# Redesigning a helical minibinder against a pneumococcal LanC family protein

The surface this binder covered on its target, a lanthionine synthetase LanC family protein from Streptococcus pneumoniae, consisted of helices and neighbouring loops rich in aromatic and aliphatic side chains. The 85-residue minibinder lay across it with two helices joined by a loop.

Target sequence: FQYSLLFGDAGYLWLLLHLFSISKNQYYLQLANVTAKKLIENYDTLEEIDFALGKSGVLLSLIKYYQFTNDNTLKTFIHNSIWGNLSLFPTKRYSQRKHFRL

Starting binder: PSPLEEKERQEAIDLLRRLIAQLEREMAEARADIAEVENQLATKEYEGDRTEEQTKYILHMLKTYLAMSSGTKTFAQGVLAKLEN

This is the structural model for those sequences.
């Protein structure tokens, strides 16, 4: 569960982003960048899909990271990954929400 | 305590207070979003082309975010109390 929200890097990313937001210390953002890259690179290796241990918790932390970066590649990754978790659902209008709510 | 130690303590207190305030704002926004998504499920009038399953997934994501924010706030409040006393 090394990438999970409860026990791993997704929880670490979530915390780093809060620390950056309140302190404006670029060191926390630098650590967040490295951590987010690891999560994206390892996303497809995750077997669990739930929020506590799996893909959904990783996506939650990446959504928060997107709020600071506004990276369109990351937005596309998050959108495709959400629908990939649901696999059977159409994807027509997902770009019109606030970043957090997708 | 030395002047430097007191400065560091006051900086930590300020950081924790700002973190708690940010978490409270995020929790209020999450509760509002949860209420809206719950209304969509109750009325079956979903946002855009979203399905019921997509809407339920978003609801669970919002509730998880609220729980994480609440737990972090409770922890930060405990640390703040120790630093102020």
């Amino acid at each position: 569960f090394q990438y999970s929200l409860l026990f791993g890097d997704a929880g670490y990313l979530w915390l780093l982003l809060h620390l950056f937001s309140i302190s404006k210390n670029q060191y926390y953002l630098q650590l967040a960048n490295v951590t987010a890259k690891k999560l994206i690179e390892n996303y497809d290796t995750l077997e669990e899909i739930d929020f506590a241990l799996g893909k959904s918790g990783v996506l939650l932390s990446l959504i928060k990271y997107y709020q600071f970066t506004n990276d369109n590649t990351l937005k596309t990754f998050i959108h495709n990954s959400i629908w990939g978790n649901l696999s059977l659902f159409p994807t027509k209008r997902y770009s019109q929400r606030k970043h957090f709510r997708l | 305590p030395s002047p430097l130690e007191e400065k560091e303590r006051q900086e930590a207190i300020d950081l924790l207070r700002r973190l708690i305030a940010q978490l409270e704002r995020e929790m209020a926004e999450a509760r509002a979003d949860i209420a809206e998504v719950e209304n969509q499920l109750a009325t079956k009038e979903y946002e855009g082309d979203r399905t019921e399953e997509q809407t339920k997934y978003i609801l669970h994501m919002l509730k998880t975010y609220l729980a994480m924010s609440s737990g972090t706030k409770t922890f930060a409040q405990g640390v703040l109390a120790k630093l102020e006393n």

All structures and binding changes here were computed, not measured. Every change was made in the binder and compared with the parent sequence, meaning the best design up to that point.

## Design 1

Carrying glutamine 54 to asparagine, tyrosine 57 to methionine and serine 69 to asparagine, the modelled complex appeared less stable than the parent's. No reliable pose emerged. Binder Tyr57 had hydrogen-bonded to target Ser56 and lain against target Phe51, Ile82 and Leu86, a double role methionine could hardly fill. However, the other changes also altered contacts, at target Trp83, Leu86 and Trp14, so blame could not be assigned.

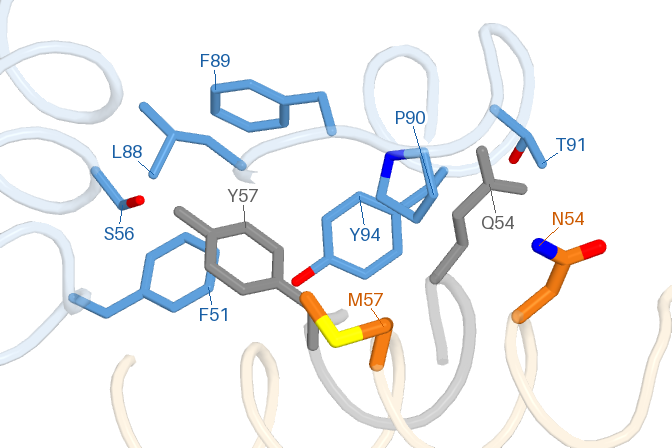
Tyrosine 57 to methionine and glutamine 54 to asparagine near target Phe51, Ser56 and Phe89, with old side chains gray, new ones orange and target residues blue. Only one of the repeated predictions is pictured each time, with dashes for its possible hydrogen bonds; the text goes by what most predictions agree on, which may be fewer bonds.

## Design 2

Glutamate 47 to methionine, leucine 62 to phenylalanine and threonine 64 to serine were predicted to leave binding about unchanged. The pose shifted: binder Phe62 met target Leu102 instead of Phe100, and the smaller Ser64 kept target Phe51 but lost Leu60. Neither residue at loop position 47 made a lasting contact. The parent sequence stayed.

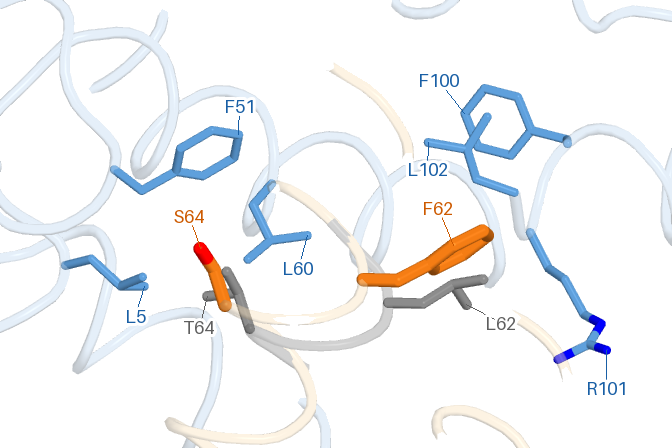
Threonine 64 to serine and leucine 62 to phenylalanine, with target Phe51, Leu60, Phe100 and Leu102.

## Design 3

In silico, tyrosine 65 to phenylalanine lowered the expected affinity and gave no dependable pose. In the binder's second helix, Tyr65 had rested on target Leu60. Only a hydroxyl was removed, and it had shown no hydrogen bond to the target, so the contacts did not explain the loss.

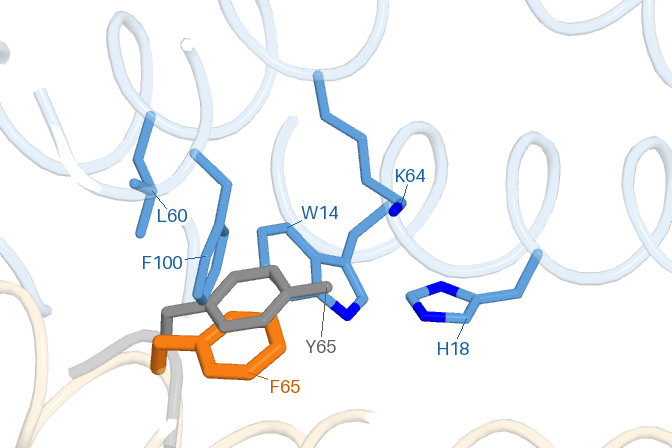
Tyrosine 65 to phenylalanine near target Trp14, Leu60 and Lys64.

## Design 4

With arginine 50 to alanine and histidine 60 to arginine installed, the design was predicted to be a superior binder. Arg50, in the binder's loop, had lacked a steady partner, whereas Ala50 nestled against target Tyr94. Binder Arg60 touched target Phe51 as histidine had, while binder Tyr57 gained target Leu88 and binder Ile58 gained Tyr94.

Removing a long, positive side chain may have let the loop approach this basic stretch of the target, though neither change was tested alone. Both entered the parent sequence.

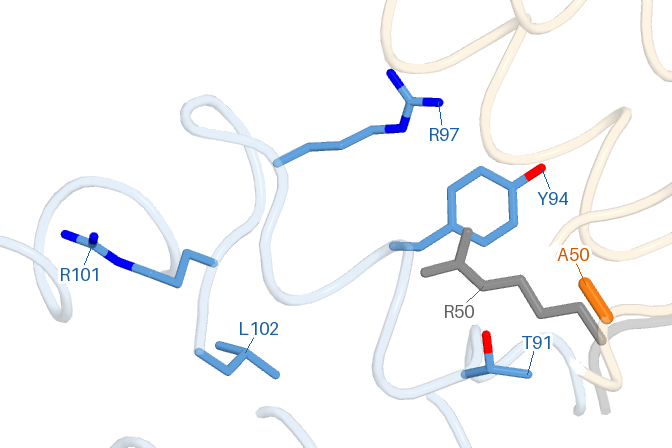
Arginine 50 to alanine beside target Tyr94 and Arg97.

## Design 5

Carrying leucine 19 to isoleucine, leucine 23 to isoleucine and glutamine 54 to glutamate, the complex was modelled as less stable, with no trustworthy pose. The binder's leucines had covered target His18, Ile22 and Trp14, and its Gln54 had hydrogen-bonded to the backbone of target Phe89. Isoleucine branches closer to the backbone and glutamate lacks an amide donor, so any of the three could have hurt.

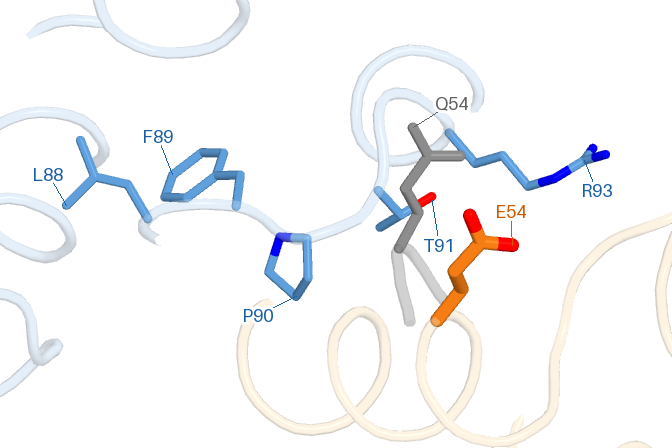
Glutamine 54 to glutamate beside target Leu88, Phe89 and Pro90.

## Design 6

Arginine 18 to aspartate was predicted to weaken binding sharply, and the model could not place the binder with confidence. From the first helix, Arg18 had leaned on target Ile22 and hydrogen-bonded to its backbone. Short, negative aspartate probably lacked both the reach and the chemistry for that spot.

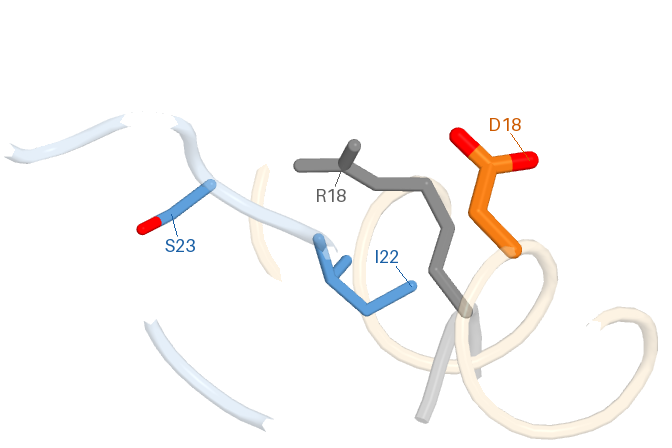
Arginine 18 to aspartate next to target Ile22 and Ser23.

## Design 7

Glutamate 45 to lysine with methionine 68 to isoleucine raised the computed affinity. Loop position 45 had no regular target partner either way, and binder Ile68 sat against target Leu5 and Trp14 just as methionine had. Binder Met61 gained target His99, while binder Gln54 and Tyr57 shed some packing.

A less flexible hydrophobe may have suited the Trp14 patch, but the charge reversal could also have contributed. Both changes were carried forward.

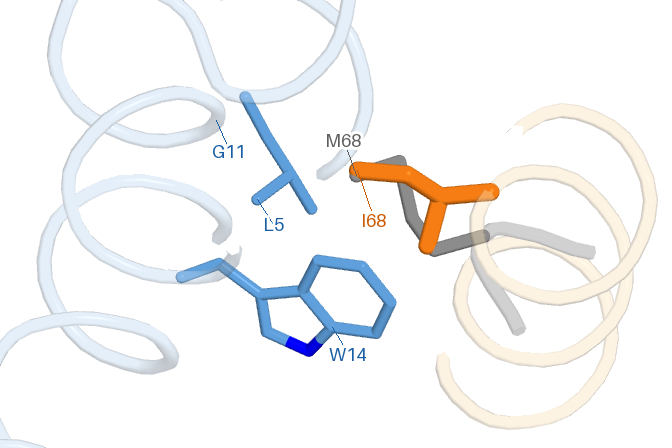
Methionine 68 to isoleucine against target Leu5, Gly11 and Trp14.

## Design 8

With glutamate 53 to aspartate and isoleucine 68 to methionine in place, the predicted result was an inferior binder. Position 53 made no steady contact before or after, and Met68 still met target Leu5 and Trp14. Binder Ala50 lost target Tyr94 and binder Met61 lost His99, although other contacts formed. This fitted a preference for isoleucine at 68 without isolating it.

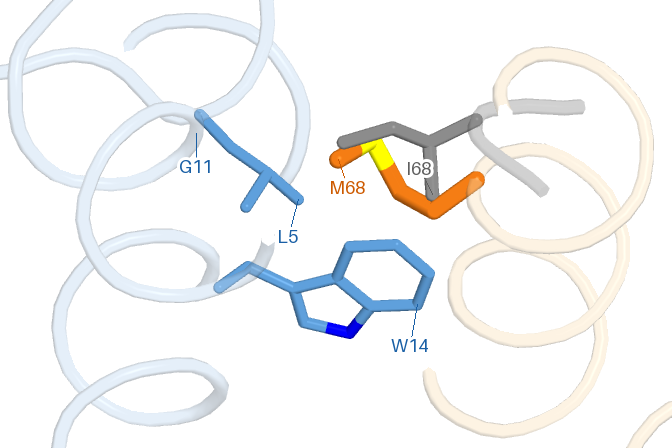
Isoleucine 68 to methionine, with target Leu5 and Trp14.

## Design 9

Carrying isoleucine 68 to methionine and serine 69 to asparagine, the modelled complex appeared far less stable. Met68 kept the same partners. Binder Ser69 had only grazed target Trp14, whereas Asn69 hydrogen-bonded to both Trp14 and His18. Contacts along the binder's first helix rearranged, with its Leu23 leaving Trp14. New hydrogen bonds evidently did not guarantee a gain.

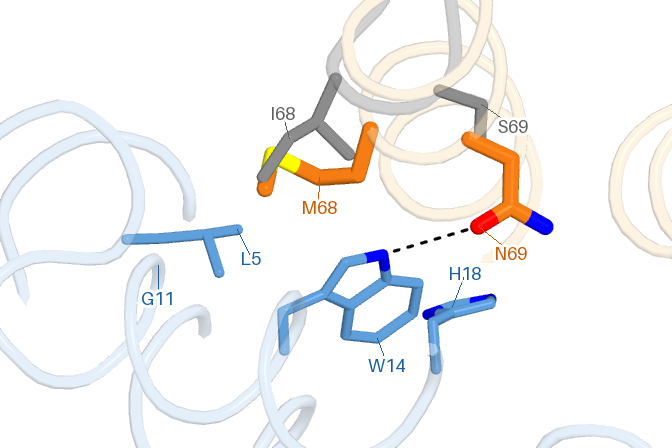
Isoleucine 68 to methionine and serine 69 to asparagine beside target Trp14 and His18.

## Design 10

Serine 69 to asparagine alone was predicted to weaken binding greatly, so it needed no help from Met68. Asn69 again hydrogen-bonded to target Trp14, but binder Leu23, Ala50 and Met61 lost target Trp14, Tyr94 and Leu60, respectively. The larger polar side chain probably crowded the tryptophan and disturbed the hydrophobic fit.

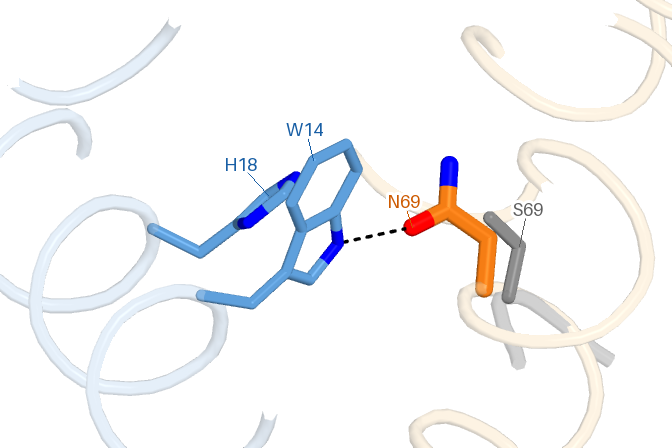
Serine 69 to asparagine near target Trp14 and His18.

## Design 11

In silico, arginine 18 to lysine, glutamate 26 to glutamine and tyrosine 65 to leucine together raised the expected affinity. Binder Lys18 kept the packing on target Ile22 without the backbone hydrogen bond, which suggested that length or positive charge mattered more there. Binder Gln26 held target His18 as glutamate had.

Binder Leu65 traded target Trp14 for Leu60 while keeping His99, and neighbouring Thr64 gained target Ala52. A compact aliphatic side chain may have fitted better than a ring, but the credit could not be divided. All three changes joined the parent sequence.

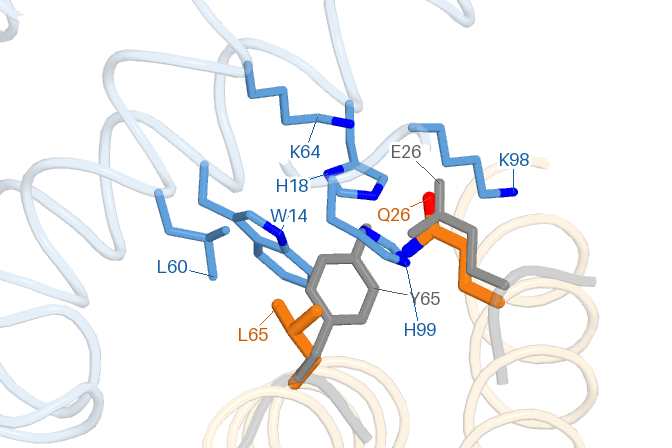
Tyrosine 65 to leucine and glutamate 26 to glutamine, with target His18, Leu60 and His99.

## Design 12

With arginine 60 to tyrosine installed, the design was predicted to be a much poorer binder. Arg60 had just brushed target Phe51, while Tyr60 hydrogen-bonded to target Asp50 and pressed on Ala52. Binder Tyr57 gained a backbone hydrogen bond to Phe51 but lost its packing there and its bond to target Ser56. The bulky ring may have pushed this neighbour out of its seat.

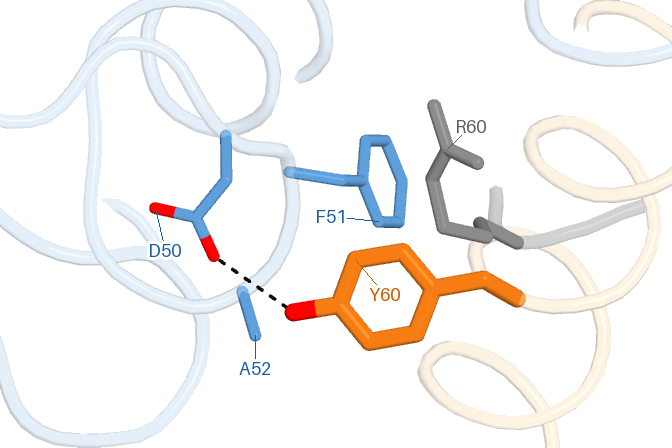
Arginine 60 to tyrosine beside target Asp50, Phe51 and Ala52.

## Design 13

Carrying only leucine 19 to isoleucine, the computed complex appeared far less stable and had no reliable pose. Binder Leu19 had fitted among target Leu15, His18 and Ile22. Since the two isomers are similarly hydrophobic, shape or isoleucine's weaker helix preference was the likely cause. This change may also have accounted for design 5.

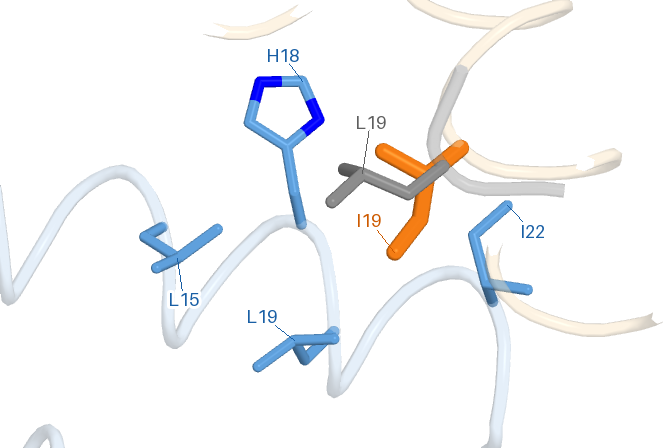
Leucine 19 to isoleucine among target Leu15, His18 and Ile22.

## Design 14

Glutamine 22 to isoleucine, glutamine 26 to tyrosine and leucine 65 to isoleucine were predicted to weaken binding severely, leaving the pose uncertain. The binder's glutamines had hydrogen-bonded to target Ser21 and His18, and its Leu65 had contacted target Leu60 and His99. Lost polar contacts, added bulk and altered branching were all plausible causes.

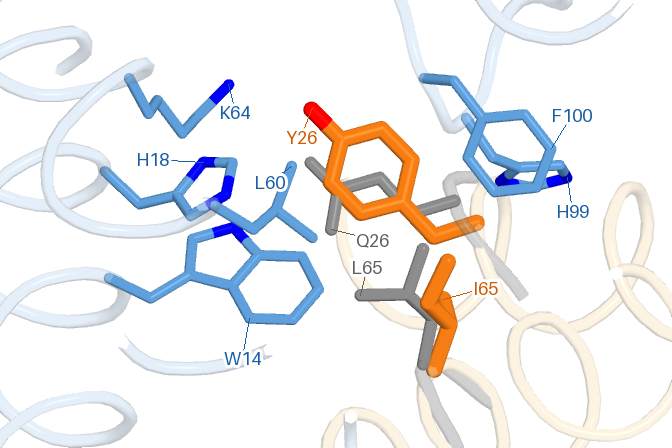
Glutamine 26 to tyrosine and leucine 65 to isoleucine near target His18, Leu60 and His99.

## Design 15

Aspartate 33 to tryptophan lowered the computed affinity steeply, and no convincing pose remained. Asp33, in the binder's first helix, had formed a salt bridge with target Arg97. A large neutral ring could not replace that charge pairing and may also have obstructed the target's loop.

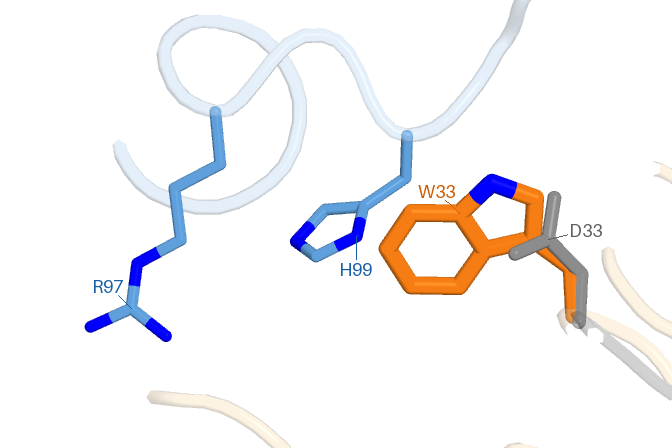
Aspartate 33 to tryptophan next to target Arg97 and His99.

## Design 16

With isoleucine 13 to lysine and leucine 65 to glutamate, the design was expected to bind less well. Position 13 had no lasting target contact in either form. Binder Glu65 gave up target Leu60 and His99 for a salt bridge with Lys64, and binder Tyr57 lost target Leu88 and Pro90. The ion pair probably did not repay the lost packing, though the change at 13 may have contributed.

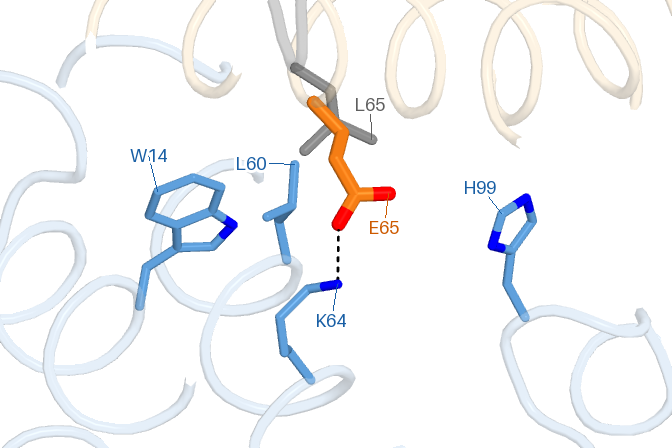
Leucine 65 to glutamate, with target Leu60, Lys64 and His99.

## Design 17

Carrying proline 1 to methionine and tyrosine 57 to phenylalanine, the modelled complex appeared much less stable. Binder Phe57 retained target Phe51, Phe89 and Pro90 but lost Leu88 and the hydrogen bond to Ser56. The salt bridge from binder Glu47 to target Arg97 also disappeared. As the binder's first residue made no steady contact either way, the missing hydroxyl was the likelier cause, though unproven.

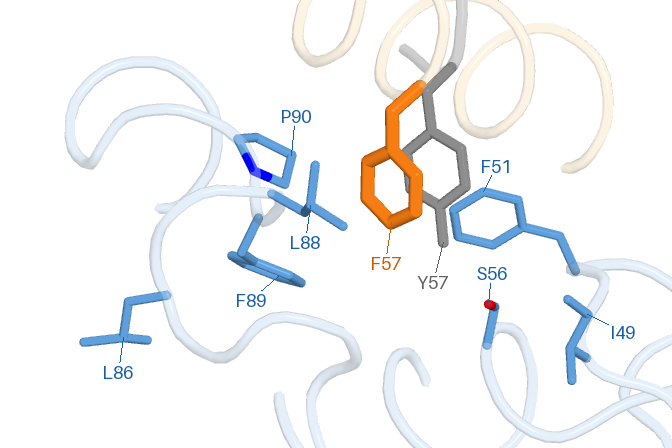
Tyrosine 57 to phenylalanine among target Phe51, Ser56, Leu88 and Phe89.

## Design 18

Glutamine 26 to glutamate, a return to the starting residue, was predicted to strengthen binding and was carried forward. Glu26 kept the hydrogen bond and packing with target His18, while binder Gln22 lost its contacts, so the contacts offered no clear explanation. Attraction to target Lys64, its partner in the starting design, was possible, but no salt bridge appeared here. The gain in design 11 therefore probably came from its other changes.

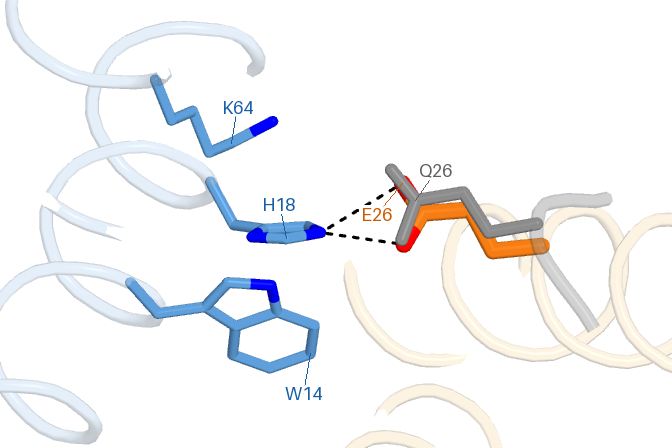
Glutamine 26 to glutamate near target Trp14, His18 and Lys64.

## Design 19

In silico, threonine 64 to arginine with leucine 65 to alanine cut the expected affinity heavily and left no credible pose. Binder Thr64 had sat against target Phe51 and Ala52, and binder Leu65 against target Leu60 and His99. Arginine may have been too large and charged for its site, and alanine too small, but their effects were not separated.

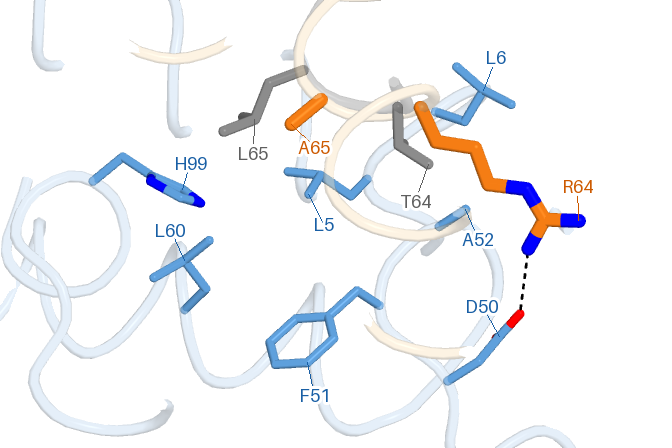
Threonine 64 to arginine and leucine 65 to alanine, with target Phe51, Ala52 and Leu60.

## The final binder and what the target wanted

Design 18 was the best overall, with a confidently modelled interface and far better predicted binding than the start. It differed from the starting binder at Lys18, Lys45, Ala50, Arg60, Ile68 and Leu65.

Final binder: PSPLEEKERQEAIDLLRKLIAQLEREMAEARADIAEVENQLATKKYEGDATEEQTKYILRMLKTLLAISSGTKTFAQGVLAKLEN

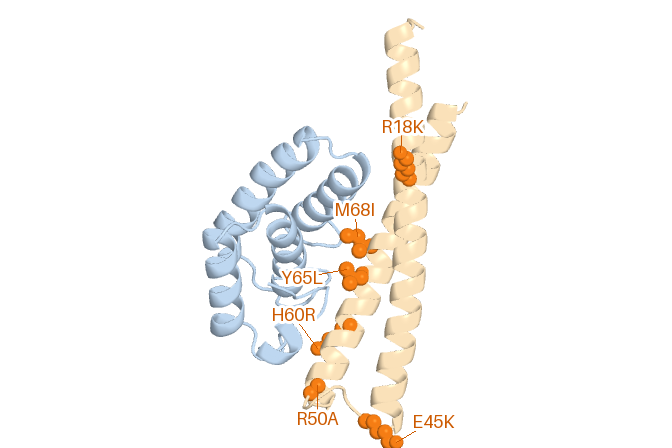
The whole final complex, with the target pale blue, the binder pale orange and side chains that differ from the start as orange spheres.

The predictions favored a closely fitted hydrophobic face on the binder's second helix. Tyr57 bridged target Phe51 and the Leu88 to Pro90 loop while hydrogen-bonding to Ser56. Binder Met61 and Leu65 covered target Leu60 and His99, and binder Ile68 covered target Leu5 and Trp14. Small residues suited binder positions 64 and 69, and apparently position 50 beside target Tyr94.

On the first helix, the predictions favored leucine at 19, a long basic side chain at 18 against target Ile22, and glutamate at 26 against target His18. Binder Glu29 and Asp33 paired with target Lys98 in the final model, and loop residue Glu47 with target Arg97.

The single changes they disfavored most were aspartate at 18, isoleucine at 19, tryptophan at 33, tyrosine at 60 and asparagine at 69. More generally, they argued against gaining a hydrogen bond or salt bridge at the expense of existing packing.